# Side-chain changes in a nanobody designed against ribosomal protein S14

Our target was ribosomal protein S14 from Burkholderia.

Target sequence: MNAHVQVLERSERLLVVRWVEPGRAHFGEQHWKPGRARHPGVCVLSGVQIAYGDEVFRPSGRPTPRNARAMILAVALDGADRARGSGA

Starting nanobody, numbered sequentially along the chain: EVQLVESGGRLVRTGGSLRLSCAASGRGFVIAMMGWFRQAPGKEREVVAAIWWGSGTTWHADFVKGRFTISRDNAKNTVYLQMNSLKPEDTAVYYCAAIVRLSSGHVDRYWGQGTQVTVSS

This is the structural model for those sequences.
Amino acid sequence: MNAHVQVLERSERLLVVRWVEPGRAHFGEQHWKPGRARHPGVCVLSGVQIAYGDEVFRPSGRPTPRNARAMILAVALDGADRARGSGA
Amino acid sequence: EVQLVESGGRLVRTGGSLRLSCAASGRGFVIAMMGWFRQAPGKEREVVAAIWWGSGTTWHADFVKGRFTISRDNAKNTVYLQMNSLKPEDTAVYYCAAIVRLSSGHVDRYWGQGTQVTVSS
Repeated sequence: MNAHVQVLERSERLLVVRWVEPGRAHFGEQHWKPGRARHPGVCVLSGVQIAYGDEVFRPSGRPTPRNARAMILAVALDGADRARGSGA
Repeated sequence: EVQLVESGGRLVRTGGSLRLSCAASGRGFVIAMMGWFRQAPGKEREVVAAIWWGSGTTWHADFVKGRFTISRDNAKNTVYLQMNSLKPEDTAVYYCAAIVRLSSGHVDRYWGQGTQVTVSS
């Protein structure tokens, strides 16, 4: 997976993600929703392995996006939102 | 901007040890995680180990458990990888990575330039 992934915004129930995968998929502001992993995988931001049931964010929306199976571990974002999301 | 500078890669014999370092420098960022990846010729880049910057919690890939240990020095924004019991299959370019929050509020991942580790039989 050679996607460039950037989290543009984070709230309790939403990530806004920029996803650039040359020649395959481009999303300028894709909405990702929280949930639990329904399969093992790899966090697209940290590279750390994801186990079934881990807390993740996943792409949402219709039609089903090409990166629908991508996941970001919720804990990979710990400390990254300290300036913006604390107490909100 | 964030700059990552790795050091410590070199040629070692099978069974040897090596310590890699990576310092993050710049202004206007907060580190969330740092980690090490590797890429052998003809293979995809793979995660080796990671550390959550705030808690210090670590994660290691199964293929390095018991042999490699990630650690950090918060004051220096530096991550380390202690590599013991090295095998020829550990030969790769090792990359430092950091997940940071920029002053813009965006969260992004930065890469170092890589440092070569070669393990001879």

Every structure and binding effect here was computed rather than measured.

## 1. R109D

The R109D substitution was predicted to reduce affinity for the target sharply. In the starting nanobody, our parent sequence, R109 in the CDR3 loop lay against target L45 and hydrogen-bonded to its backbone. Aspartate is shorter and cannot donate that bond, which may be why this variant had no reliable placement on the target.

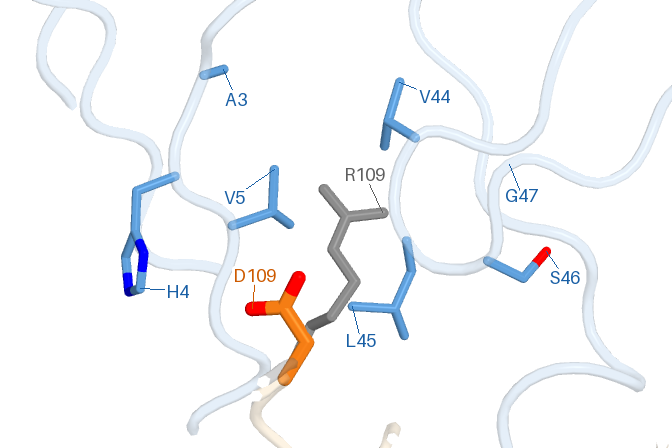
R109D laid onto the parent's pose, with the old side chain gray, the new one orange and target residues, including V44, L45 and S46, blue. The close-ups each come from a single predicted structure, whose polar contacts are dashed; the description keeps to bonds found in a majority of the models.

## 2. R109M

Our model estimated that R109M greatly diminished binding. Again, no dependable pose emerged. Methionine keeps much of arginine's length but lacks its charged, hydrogen-bonding tip, so a long side chain alone was apparently not enough beside target L45.

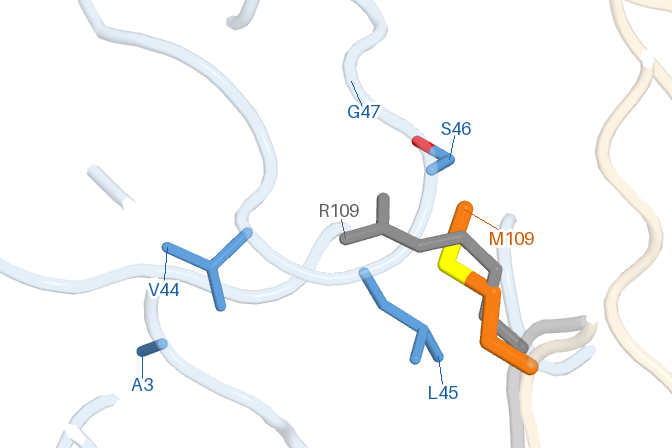
R109M laid onto the parent's pose, near target V44, L45 and S46.

## 3. W52T

Due to W52T, the predicted interaction was reinforced. This CDR2 tryptophan had rested on target V75 and hydrogen-bonded to its backbone. Threonine only grazed V75, and the binder's framework F37 lost contact with target G47, so the contacts did not explain the gain. W52T became part of the parent sequence.

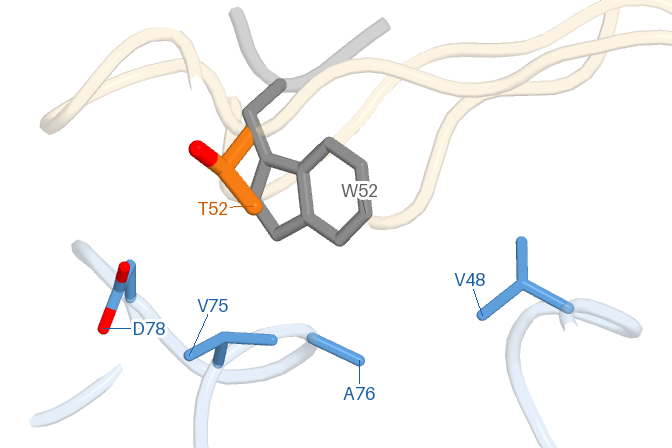
W52T beside target V48, V75 and A76.

## 4. M33S

Here's what M33S did to this binder: it lowered predicted affinity steeply. M33, in CDR1, had nestled against target S46, V48 and A76. Small, polar serine presumably could not cover that largely nonpolar patch, and the variant's position on the target became uncertain.

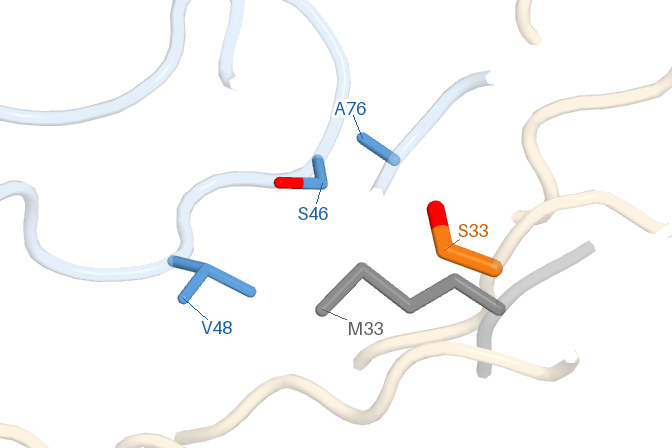
M33S with target S46, V48 and A76.

## 5. D108I

As a result of D108I, much of the computed affinity was lost. D108, in CDR3, had leaned on target Q6 and formed a hydrogen bond with it. An isoleucine side chain offers glutamine no such partner, a plausible reason why no convincing complex emerged.

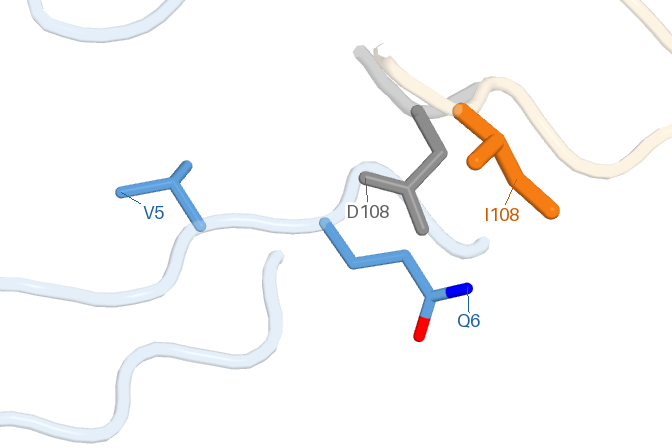
D108I laid onto the parent's pose, beside target V5 and Q6.

## 6. R109M

R109M, now alongside W52T, probably left the binder holding the target less tightly, according to the prediction. This time we had a pose to examine. Methionine merely brushed target L45 and S46, and arginine's hydrogen bond to the L45 backbone was gone, supporting the idea that the polar tip mattered.

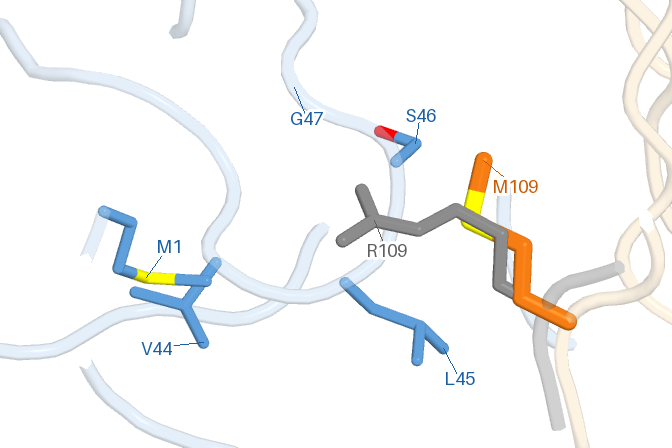
R109M beside target V44, L45 and S46.

## 7. M33W

The M33W substitution severely reduced modelled affinity. Yet tryptophan met the same target residues as methionine, S46, V48 and A76, and binder F37 even regained target G47. Perhaps a rigid ring fitted less comfortably than a flexible chain, but the contacts alone did not account for the drop.

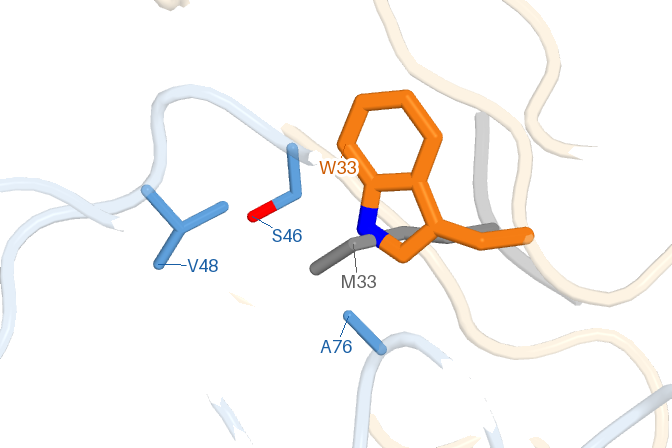
M33W with target S46, V48 and A76.

## 8. G105W

Our model estimated that G105W diminished binding. This CDR3 glycine had made no consistent contact, whereas tryptophan reached target L8 and E9. So why did added contact not help? Possibly the loop paid more to accommodate the bulky ring than it got back.

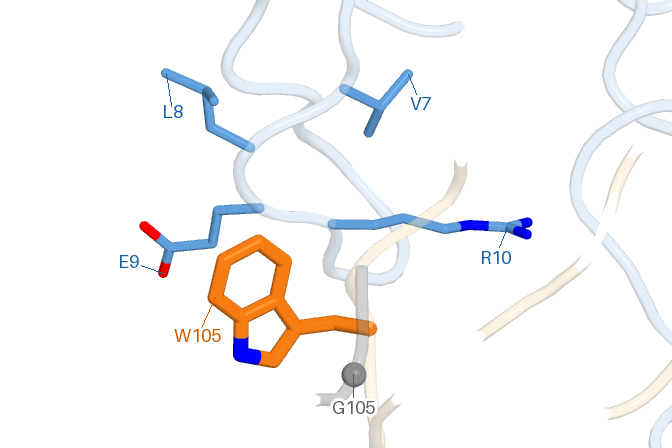
G105W near target L8 and E9, with the parent laid onto the variant's pose.

## 9. H106I

Due to H106I, the modelled interaction was strengthened. Histidine at this CDR3 position had touched target L8, while isoleucine spanned both Q6 and L8. Elsewhere, binder D108 gained a hydrogen bond to target H4, and binder F37 returned to target G47. A branched hydrocarbon suits a leucine neighbor and may have seated the loop better. The parent sequence now carried W52T and H106I.

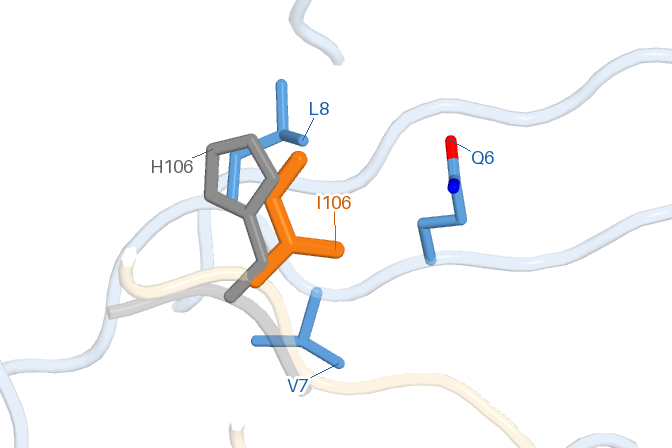
H106I alongside target Q6, V7 and L8.

## 10. M33S

Here's what M33S did to the updated parent sequence: it lowered expected affinity. Methionine had covered target S46 and A76, while serine scarcely reached A76. The penalty was milder than in variant 4, but it again suggested that serine was too small.

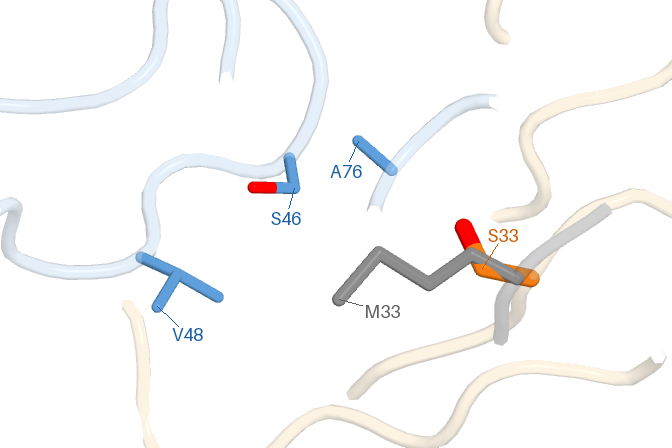
M33S near target S46, V48 and A76.

## 11. G105A

As a result of G105A, predicted affinity was neither appreciably gained nor lost. Glycine and alanine both just skimmed target V7 and L8. This position seemed to tolerate a methyl group, although tryptophan had been costly. The parent sequence kept its glycine.

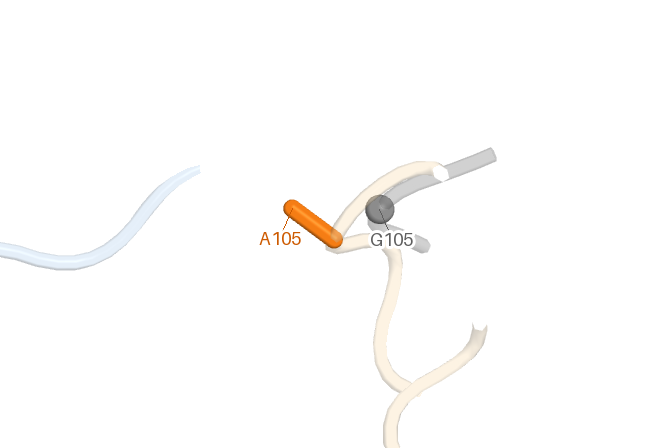
G105A, with no target residue close enough to be drawn.

## 12. I106Q

In the prediction, I106Q left the nanobody binding less tightly. Glutamine stayed against target L8 but let go of Q6, and binder D108 lost its hydrogen bond to target H4. A new contact between binder V107 and target L77 did not compensate. Like histidine, glutamine is polar, so this position appeared to prefer a nonpolar side chain.

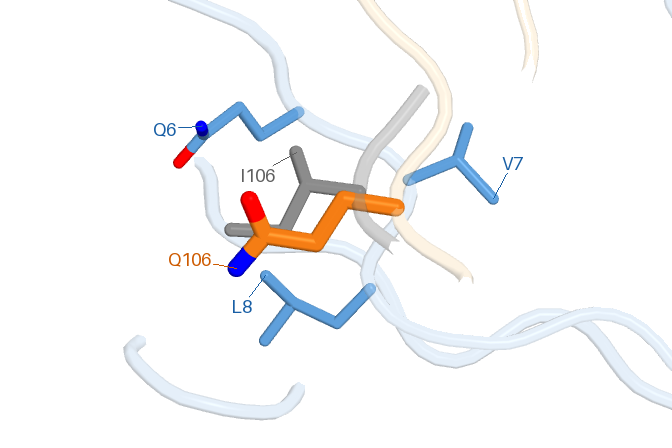
I106Q alongside target Q6, V7 and L8.

## 13. V107P

The V107P substitution was predicted to reduce affinity drastically. V107, in CDR3, had formed a backbone-to-backbone hydrogen bond with V7 in a target strand. Proline touched target V7 and L77, but that bond vanished and the pose shifted. Binder I106 moved from target Q6 to V7, and binder D108 lost its hydrogen bonds to target H4 and Q6. Proline lacks an amide hydrogen and constrains the backbone, so it likely disrupted the pairing that aligned its neighbors.

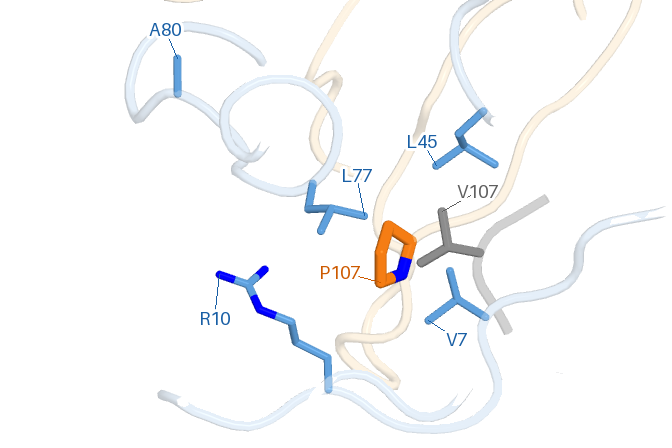
V107P among target V7, L45 and L77.

## 14. I99G

Our model estimated that I99G diminished binding by a wide margin. I99, in CDR3, had pressed against L45 and S46 in a target loop. Glycine removed the side chain altogether, presumably leaving a gap, and the variant could not be placed with confidence.

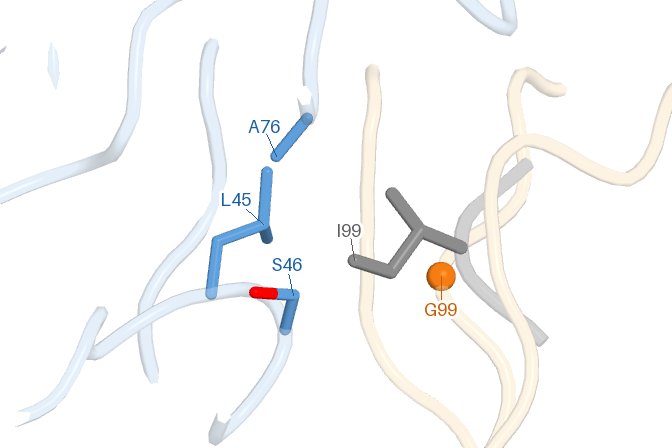
I99G near target L45, S46 and A76.

## 15. D108N

Due to D108N, the computed interaction was undermined. Aspartate had hydrogen-bonded to target H4 and Q6. Asparagine retained only Q6, and binder I106 also slipped away from that target residue. Since the two side chains are so alike in shape, the carboxylate itself seemed to matter.

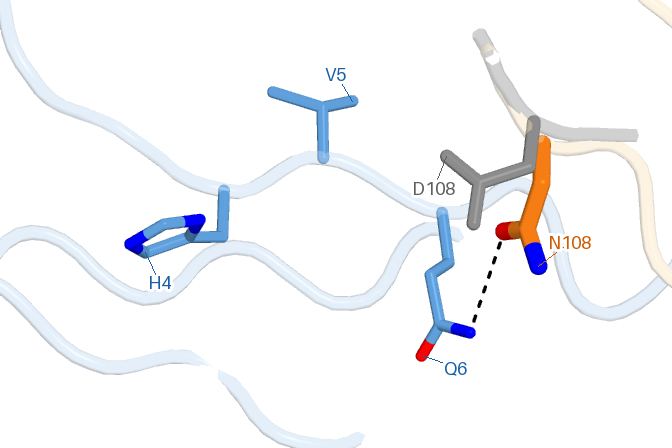
D108N beside target H4, V5 and Q6.

## 16. I99F

Here's what I99F did to this binder: it lowered predicted affinity dramatically. Isoleucine had fitted against target L45 and S46, but with phenylalanine no trustworthy pose appeared. Taken with the glycine variant, this suggested a need for a particular size and shape, beyond being nonpolar.

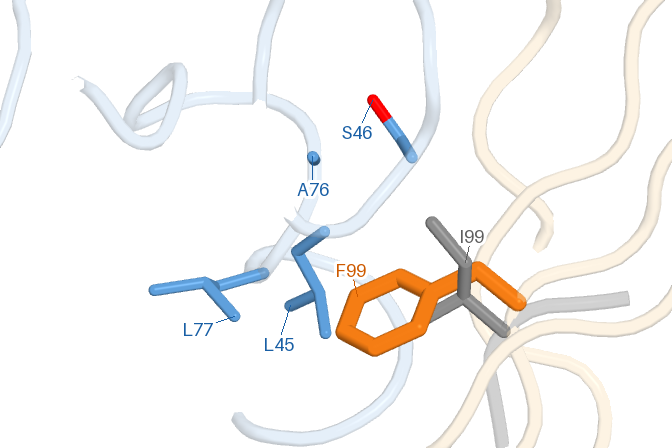
I99F near target L45, S46, A76 and L77.

## 17. A32T

As a result of A32T, predicted affinity was gained. This CDR1 alanine had contacted target L77 and A80. Threonine sat against target L77 and D78 and hydrogen-bonded to the backbone of A76, in a helix, so its hydroxyl plausibly supplied a new anchor. Binder R101 also gained a hydrogen bond to the target's L77 backbone, though it came near the similarly charged target R10, and binder I106 lost contact with target Q6. A32T was carried forward.

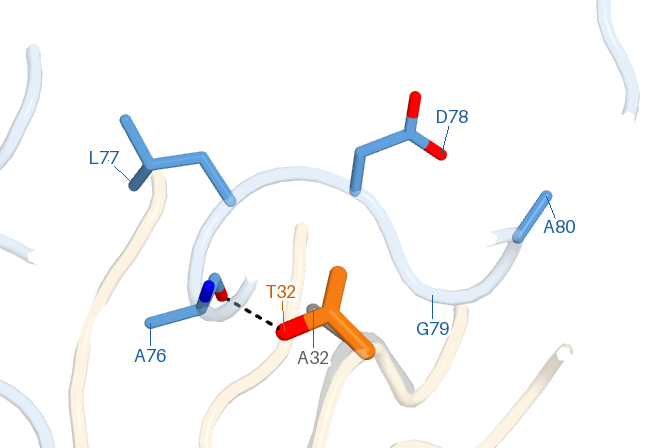
A32T beside target A76, L77, D78 and A80.

## What this target wants from a binder

The highest-ranked variant combined A32T, W52T and H106I, and it was predicted to bind far better than the starting nanobody.

Final sequence: EVQLVESGGRLVRTGGSLRLSCAASGRGFVITMMGWFRQAPGKEREVVAAITWGSGTTWHADFVKGRFTISRDNAKNTVYLQMNSLKPEDTAVYYCAAIVRLSSGIVDRYWGQGTQVTVSS

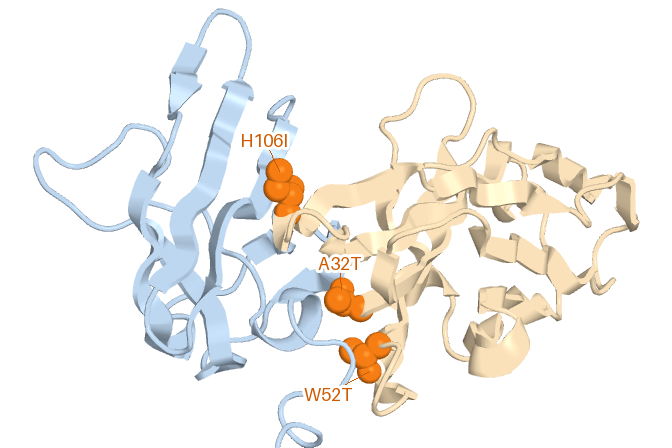
The whole final complex, with the target pale blue, the binder pale orange and the side chains that differ from the start as orange spheres.

So what should we take away? Along the target strand from H4 to L8, the predictions favored a binder with nonpolar isoleucine at 106, a backbone free to pair at 107 and a carboxylate at 108. At target L45 and S46, they favored the binder's medium-sized I99, with its R109 hydrogen-bonding to the target backbone.

Around target V75 to L77, the preferred binder residues were a small hydrogen-bonding threonine at 32, flexible methionine at 33 and compact threonine at 52. In the confidently modelled final interface, binder F37 and V47 also covered target G47, and binder W59 met target V48 and V75. Binder G54, S55 and T57 supplied hydrogen bonds to the target loop at G79 and D81. None of these supporting positions was varied.

The predictions argued against proline at binder position 107, polar side chains at 106, giving up the charge at 108 or 109, and going much smaller or larger at 33 or 99. And remember the tryptophans: at 33, 52 and 105, each ranked below a smaller residue despite making contact with the target.